# Substitutions in a minibinder against a deltaproteobacterial histidine kinase

The surface covered by the binder is largely helical, formed by the C-terminal stretch of the target together with its N-terminus and nearby loops, and it mixes hydrophobic side chains with charged ones. The target is a histidine kinase from unclassified Deltaproteobacteria, and the sequence may represent a single domain.

Target sequence: MVDSLDVIIVDDDPVVCNVIAMMIKLFYSWGQVYTFTKAEEAVSFCRKRKSSLAIFVLDVFLEEETGFGFLEAIVDRYPLAYQDTIIVTGNVSEDVINMCVASNITYLIEKPIRPYTLQMAVRAIVAKYIKFAKKILQDPVLAKSIDAF

The binder is an 87-residue minibinder with three helices.

Starting design: MKKKKKFSKKFFKAIEELLEEFFEVFMEAFKDDEEFKEMFREVFPKFRKKIQKASKNPDFAKKPIENFINFVKSIKFWVKIARKLER

This is the structural model for those sequences.
């Protein structure tokens, strides 16, 4: 469980979930891809896991809440959740953009989703973690401390 | 009122000291990378605050400490990946 960077997809349309999952699975090798059509089920799943890192692909407008509400419900377990989120929406508005900026969410994609746009966002998040880890290795004291866990 | 289980003050103090040492070591290792330093300034105080709150609350759970440990273990996964990529 802590041995992967999983992708967690939340969209109330199961067809959208499957399409996003298929797009990611074509290139993604760092973890498993999970889909949820109900935010409550995704929250429960996230809270049961030992991993504190994941990539989130979230619809803004879910059935009874927003993708921002989902993030608020799990951020105590995933402290980098907002930085590692790709927001997907069928209707980009000034309100959605303002919420992303206020939350420090970098990735906003309008539906219909272009596969290479999604791929670039996912790869950017992975590249961040590779850069982070390489810098840790350049500091032997820090690397040794991490290994002790 | 009686507590079901009492955690040692020494235990909580040790965890807080470990967290502060990790923060200092991360900040030094990333001293030339403001993006990651800002990330640490956001994340570590939140862990500290929740652990301090847990040490004062008789109905506390182990969750704040487990969250911190799991965060470090998630980082360890990426360190293992980076070691493989050096070849």
């Amino acid at each position: 469980m802590v041995d992967s960077l999983d992708v967690i997809i939340v969209d109330d349309d199961p067809v959208v979930c499957n399409v996003i999952a298929m797009m990611i699975k074509l290139f993604y090798s760092w973890g498993q891809v999970y889909t949820f059509t109900k935010a409550e089920e995704a929250v429960s799943f996230c809270r049961k896991r030992k991993s504190s890192l994941a990539i989130f692909v979230l619809d803004v407008f879910l059935e009874e809440e927003t993708g921002f509400g989902f993030l608020e419900a799990i951020v105590d377990r995933y402290p980098l959740a907002y930085q590692d989120t790709i927001i997907v929406t069928g209707n980009v508005s000034e309100d959605v953009i303002n919420m992303c900026v206020a939350s420090n969410i970098t990735y906003l994609i309008e539906k219909p989703i272009r596969p290479y746009t999604l791929q670039m966002a996912v790869r950017a998040i992975v590249a961040k973690y590779i850069k982070f880890a390489k810098k840790i290795l350049q500091d032997p004291v820090l690397a040794k401390s991490i290994d002790a866990f | 009122m009686k507590k079901k289980k009492k955690f040692s003050k020494k235990f909580f103090k040790a965890i807080e000291e470990l967290l502060e040492e990790f923060f200092e070591v991360f900040m030094e290792a990333f001293k030339d990378d403001e993006e990651f330093k800002e990330m640490f300034r956001e994340v570590f105080p939140k862990f500290r605050k929740k652990i301090q709150k847990a040490s004062k609350n008789p109905d506390f759970a182990k969750k704040p400490i487990e969250n911190f440990i799991n965060f470090v273990k998630s980082i360890k996964f990426w360190v293992k990946i980076a070691r493989k990529l050096e070849r």

Every structure and binding effect described here is computed rather than measured. Each candidate carries script-chosen substitutions in the binder and is compared with the parent, the best design up to that point.

1. The first candidate is N67D/E86F, both in helix 3. Binder N67 hydrogen-bonds to target R77 and the backbone of target D76, while binder E86 only grazes target L137. The candidate ranks about level with the starting design, which remains the parent. D67 forms a salt bridge with target R77, and F86 lies against target I130 and K134. These gains may be offset by the loss of hydrogen bonds from binder F71 and S74 to target S52.

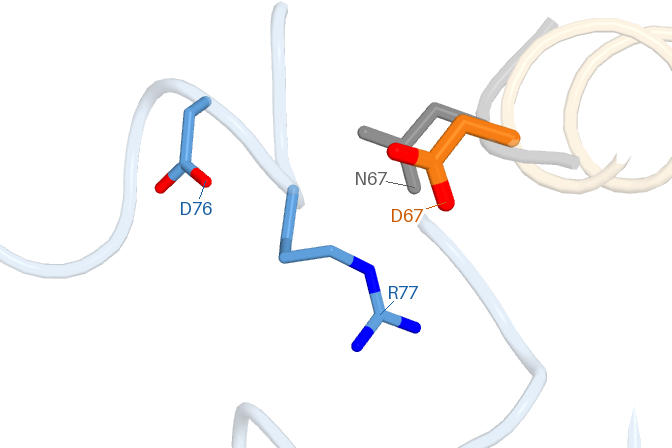
Binder substitution N67D beside target D76 and R77, with the old side chain in gray, the new one in orange and target residues in blue. In every panel, a dashed line is a polar contact in that particular model; the text counts only contacts that most of the models share.

2. In V43Q/F77L, the residues replaced are V43 of helix 2, which rests on target P79 and L80, and F77 of helix 3, which covers target D3 and S4. The pair is computed to be strongly unfavorable, and no reliable binding mode emerges. A polar amide on a nonpolar patch and the removal of an aromatic ring are both plausible causes.

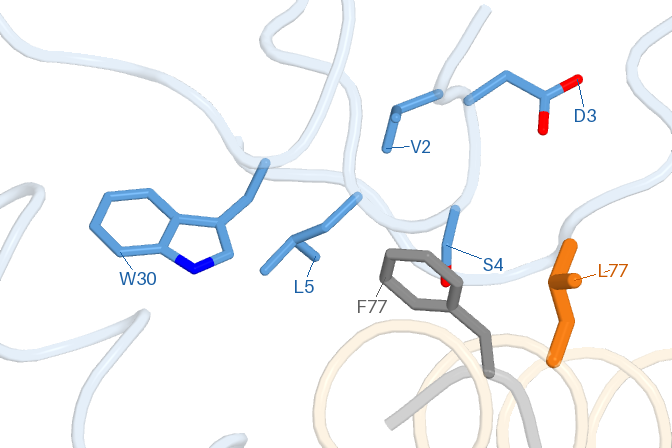
Binder substitution F77L with target V2, D3, S4, L5 and W30.

3. K2R/F36W combines a loop position that has no stable target contact with F36 of helix 2, which lies against target K128, K131 and F132. This candidate ranks higher and becomes the parent. R2 still makes no lasting contact, whereas W36 keeps target K128 and F132 and exchanges K131 for L80. The larger indole may bridge the nonpolar surface between L80 and F132, although neither substitution is tested alone.

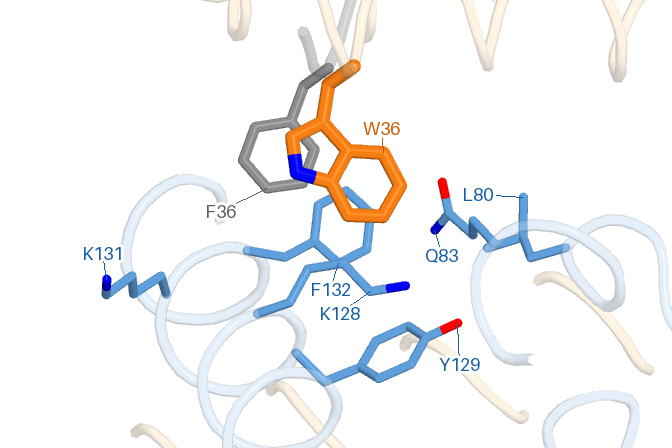
Binder substitution F36W among target L80, Q83, K128, Y129, K131 and F132.

4. V79W/E86Y alters helix 3, where V79 sits on target I136 and L137, and E86 brushes target K134 and L137. The result scores far below the parent. W79 retains target I136 but trades L137 for A143, and Y86 settles against K134 and L137. Binder F30, K76 and A82 each lose a contact, suggesting that the added bulk disturbs the neighboring fit.

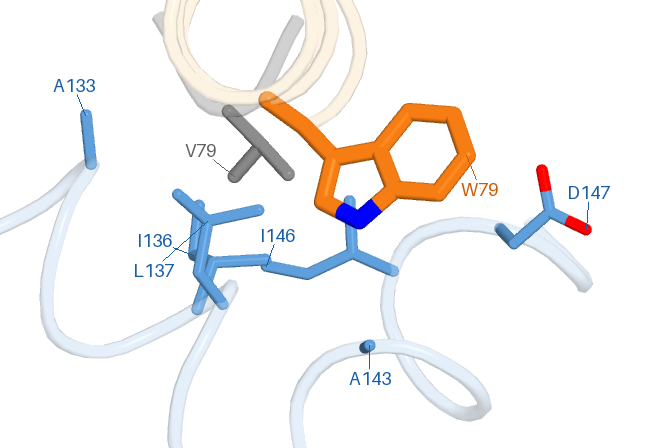
Binder substitution V79W near target A133, I136, L137, A143, I146 and D147.

5. D32E/F71H changes a loop residue without a persistent target partner and F71 of helix 3, which lies across target S52, P79 and L80. The substitutions are expected to reduce affinity sharply, and the model cannot place the binder with confidence. Since D32E is conservative, the likelier explanation is that a smaller, more polar imidazole suits the proline and leucine poorly.

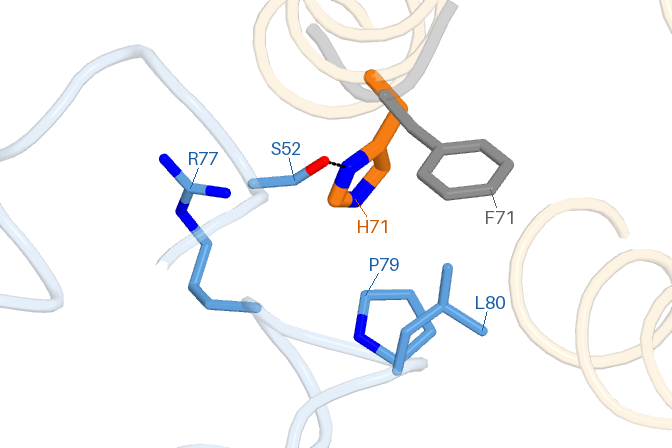
Binder substitution F71H with target S52, R77, P79 and L80.

6. F47L/F77M replaces the phenylalanine of helix 2 that touches target P79 and the one of helix 3 that covers target D3 and S4. It ranks much lower than the parent. Neither L47 nor M77 holds a stable target contact. Both remain hydrophobic, so the reach and flat face of a ring may matter at one or both sites. This agrees with candidate 2, which also lacks F77.

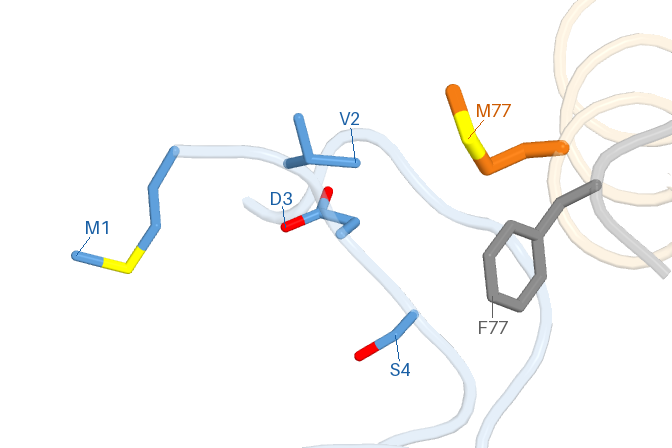
Binder substitution F77M beside target M1, V2, D3 and S4.

7. K76W/R83E acts on two basic residues of helix 3. K76 lies along target I146, D147 and F149 and hydrogen-bonds to the D147 backbone, while R83 touches target L137 and forms a salt bridge with D147. The combination is expected to hurt. W76 contacts target A143, I146 and D147 and makes a hydrogen bond to D147, but E83 keeps only L137. Losing both positive charges near the acidic C-terminal end of the target probably outweighs the new packing.

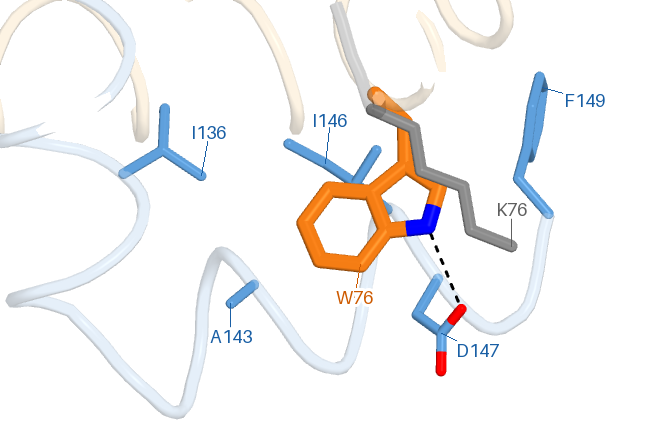
Binder substitution K76W near target I136, A143, I146, D147 and F149.

8. The next pair is F26D/E86S. F26, in helix 1, nestles against target F132, L142 and I146, whereas E86 is only marginally in contact with target K134 and L137. The candidate scores far below the parent and has no dependable docked structure. Burying a carboxylate among hydrophobic side chains is costly, which makes F26D the more probable cause.

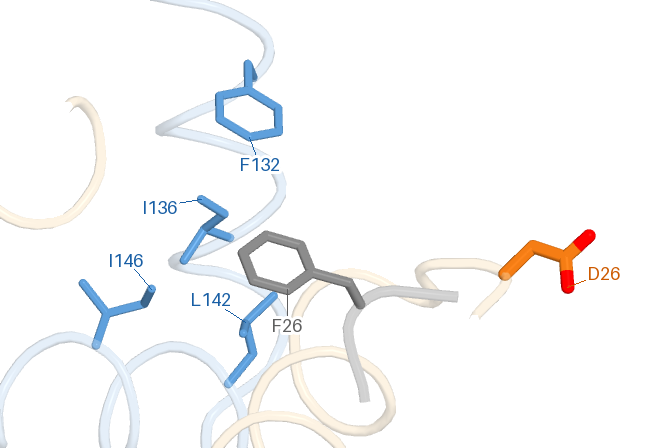
Binder substitution F26D, overlaid on the parent's pose, with target F132, I136, L142 and I146.

9. F40L/R83A involves F40 of helix 2, which leans on target F132, and R83, the partner of target L137 and D147. A large reduction in affinity is expected. L40 no longer engages the target consistently, and A83 keeps L137 without the salt bridge. An aromatic contact and a charge pair disappear together, so their shares of the loss cannot be separated.

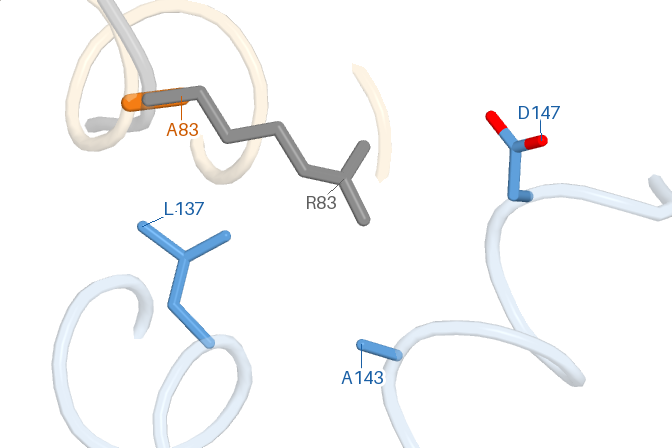
Binder substitution R83A with target L137, A143 and D147.

10. In F22W/S74T, the original F22 of helix 1 covers target S145, I146 and F149. S74, in helix 3, touches target L53 and hydrogen-bonds to the backbone of target S52. This design ranks lower. W22 preserves the packing and adds a hydrogen bond to target S145, but T74 keeps only L53, and binder F71 stops packing against S52. The branched threonine may fit poorly beside this target loop, though the tryptophan could also contribute.

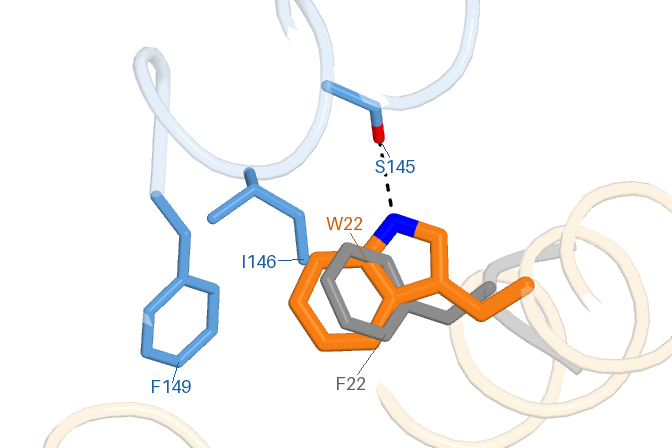
Binder substitution F22W against target S145, I146 and F149.

11. E42R/E66D concerns E42 of helix 2, which just reaches target N104, and E66 of helix 3, which has no regular target contact. The pair is computed to be favorable and is carried forward in the new parent. R42 only skims target Q83 and N104, and D66 remains unengaged. The contacts do not explain the gain.

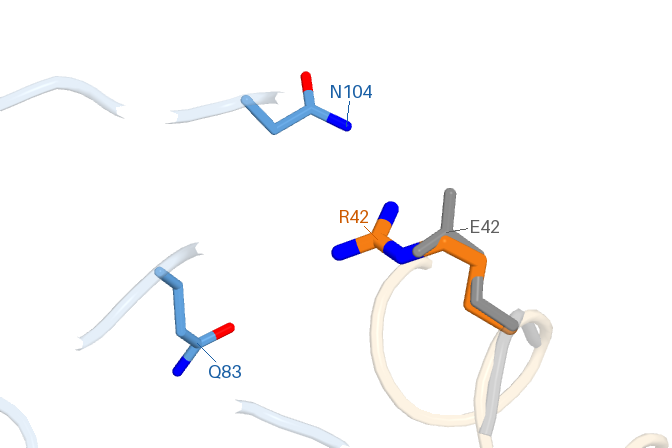
Binder substitution E42R near target Q83 and N104.

12. F26A/A82L shrinks the side chain that meets target F132, L142 and I146, and enlarges a helix 3 residue lying against target A133 and K134. The candidate ranks far lower. L82 adds target L137 to its contacts, but A26 scarcely reaches L142, and binder F22, A29 and F30 each lose a partner. As in candidate 8, removing the ring at position 26 probably undermines the hydrophobic face of helix 1.

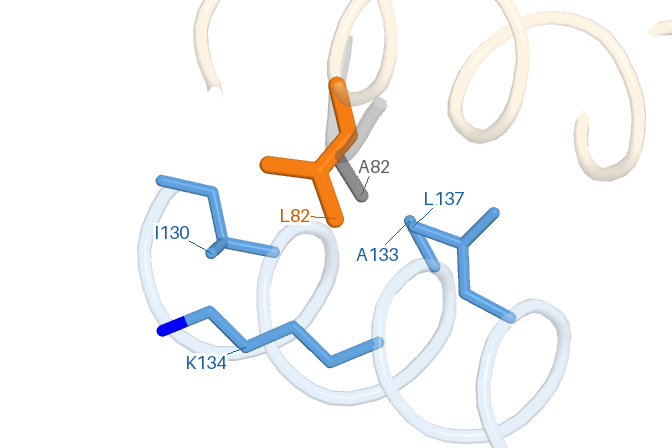
Binder substitution A82L with target I130, A133, K134 and L137.

13. W78L/R83V changes W78 of helix 3, which occupies a pocket lined by target L5, W30, V126, Y129 and I130, along with R83, which pairs with target D147 and touches L137. It is computed to be highly unfavorable. L78 keeps only Y129 of that lining and shifts toward target L53 and F132, while V83 loses steady contact. Binder N70 and F71 also give up hydrogen bonds to the target. Leucine appears too small for the pocket, and the missing salt bridge may add to the cost.

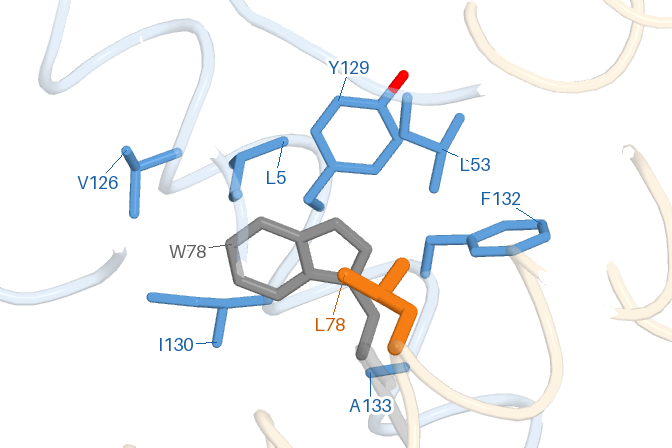
Binder substitution W78L among target L5, L53, V126, Y129, I130, F132 and A133.

14. In the parent of N67Q/K76F, N67 only lightly touches target S52, D76 and R77. K76 lies on target I146 and D147 and hydrogen-bonds to the backbone of D147 and F149. The candidate scores below the parent. Q67 gains a hydrogen bond to target D76, and F76 packs against I146 and F149 without the backbone hydrogen bonds. Together with candidate 7, this suggests that the target's C-terminus prefers a flexible, positively charged donor to an aromatic ring.

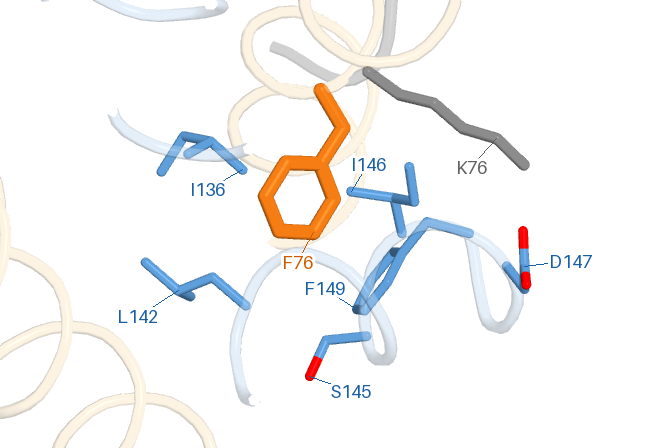
Binder substitution K76F near target I136, L142, S145, I146, D147 and F149.

15. F26I/W36L places aliphatic side chains at two aromatic positions: F26, against target F132, L142 and I146, and W36, against target L80, K128 and F132. The change is expected to hurt severely, and no trustworthy arrangement of the complex is found. Both rings border target F132, so shrinking them together may leave too little surface to enclose it.

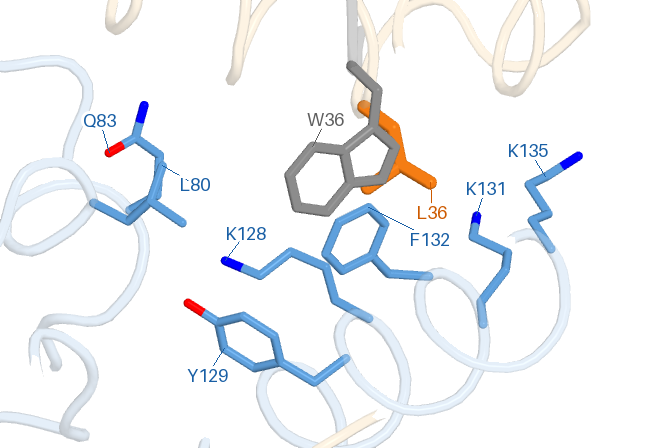
Binder substitution W36L with target L80, Q83, K128, Y129, K131, F132 and K135.

16. V25A/A29L modifies successive turns of helix 1, where V25 touches target V141 and L142, and A29 touches target D139 and L142. The pair is expected to enhance affinity and gives the next parent. A25 retains target L142, while L29 extends over K135, I136 and D139. Binder L18, F22 and F26 gain contacts with target F149, L142 and I136, respectively, although F26 loses I146 and binder V79 loses L137. Moving bulk along the helix may seat it better, but neither substitution can be credited individually.

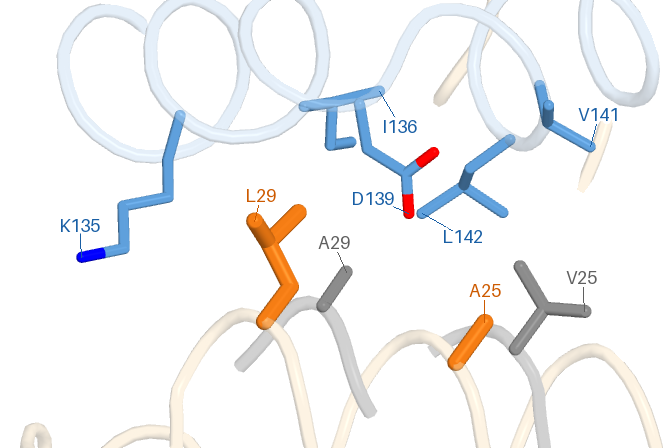
Binder substitutions A29L and V25A beside target K135, I136, D139, V141 and L142.

17. W36L/K46F alters two residues of helix 2: W36, which spans target L80, K128 and F132, and K46, which has no stable target partner. The candidate ranks lower. F46 reaches target D76, and L36 keeps F132 but moves from L80 and K128 to K131 and K135. Leucine seems unable to cover the span of the indole, and a phenyl ring beside an aspartate probably offers little compensation.

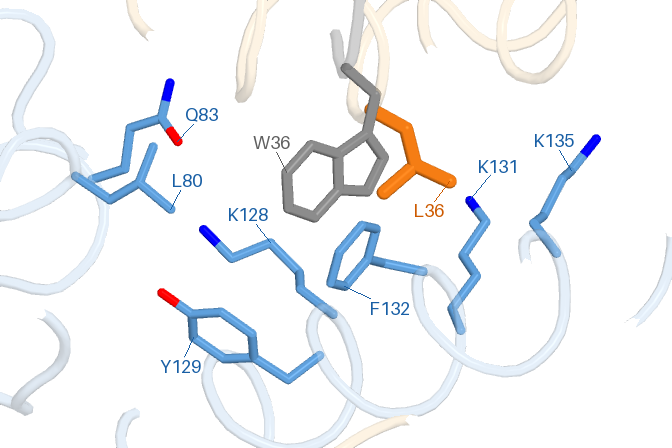
Binder substitution W36L near target L80, Q83, K128, Y129, K131, F132 and K135.

18. W36L/K63D pairs the same replacement of the tryptophan on target L80, K128 and F132 with a charge reversal in helix 3, where K63 lies close to the like-charged target R47. It is expected to reduce affinity. D63 removes that repulsive pairing but forms no steady contact, and L36 touches only target K131 and F132. Every candidate containing W36L falls below its parent, which points to the tryptophan's value even though the substitution never appears alone.

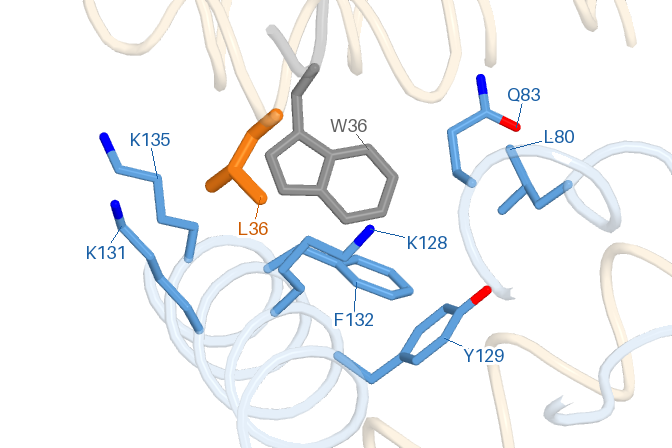
Binder substitution W36L among target L80, Q83, K128, Y129, K131, F132 and K135.

The best design overall is candidate 16, which carries K2R/V25A/A29L/F36W/E42R/E66D. It ranks far above the starting design, and its interface is predicted with confidence.

Final design: MRKKKKFSKKFFKAIEELLEEFFEAFMELFKDDEEWKEMFRRVFPKFRKKIQKASKNPDFAKKPIDNFINFVKSIKFWVKIARKLER

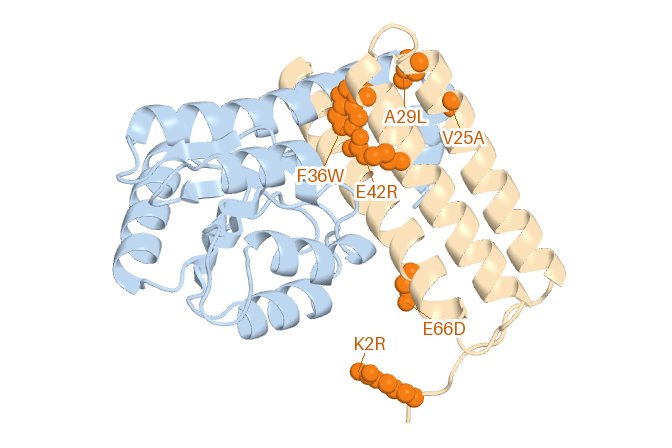
The final complex, with the target in pale blue, the binder in pale orange and the side chains that differ from the start as orange spheres.

The predictions favor a binder that surrounds target F132 with aromatic side chains, supplied here by F26, F30, W36 and F40, with tryptophan spanning the distance to target L80. They also favor binder W78 in the pocket around target W30 and Y129, nonpolar V43, F47 and F71 over target P79, and F77 at the target's N-terminus. In helix 1, a small residue at position 25 combined with leucine at 29 suits the surface from target K135 to L142. The polar contacts worth keeping are those of binder K76 and R83 at the target's C-terminal end and of S74 with the backbone of target S52.

Because the substitutions come in pairs, these preferences remain inferences. The predictions argue against shrinking the interface aromatics, placing polar or charged groups on the hydrophobic patches, and removing the positive charges near target D147. They likewise give no support to large rings at binder positions 76 and 79, where candidates gain new contacts yet rank lower.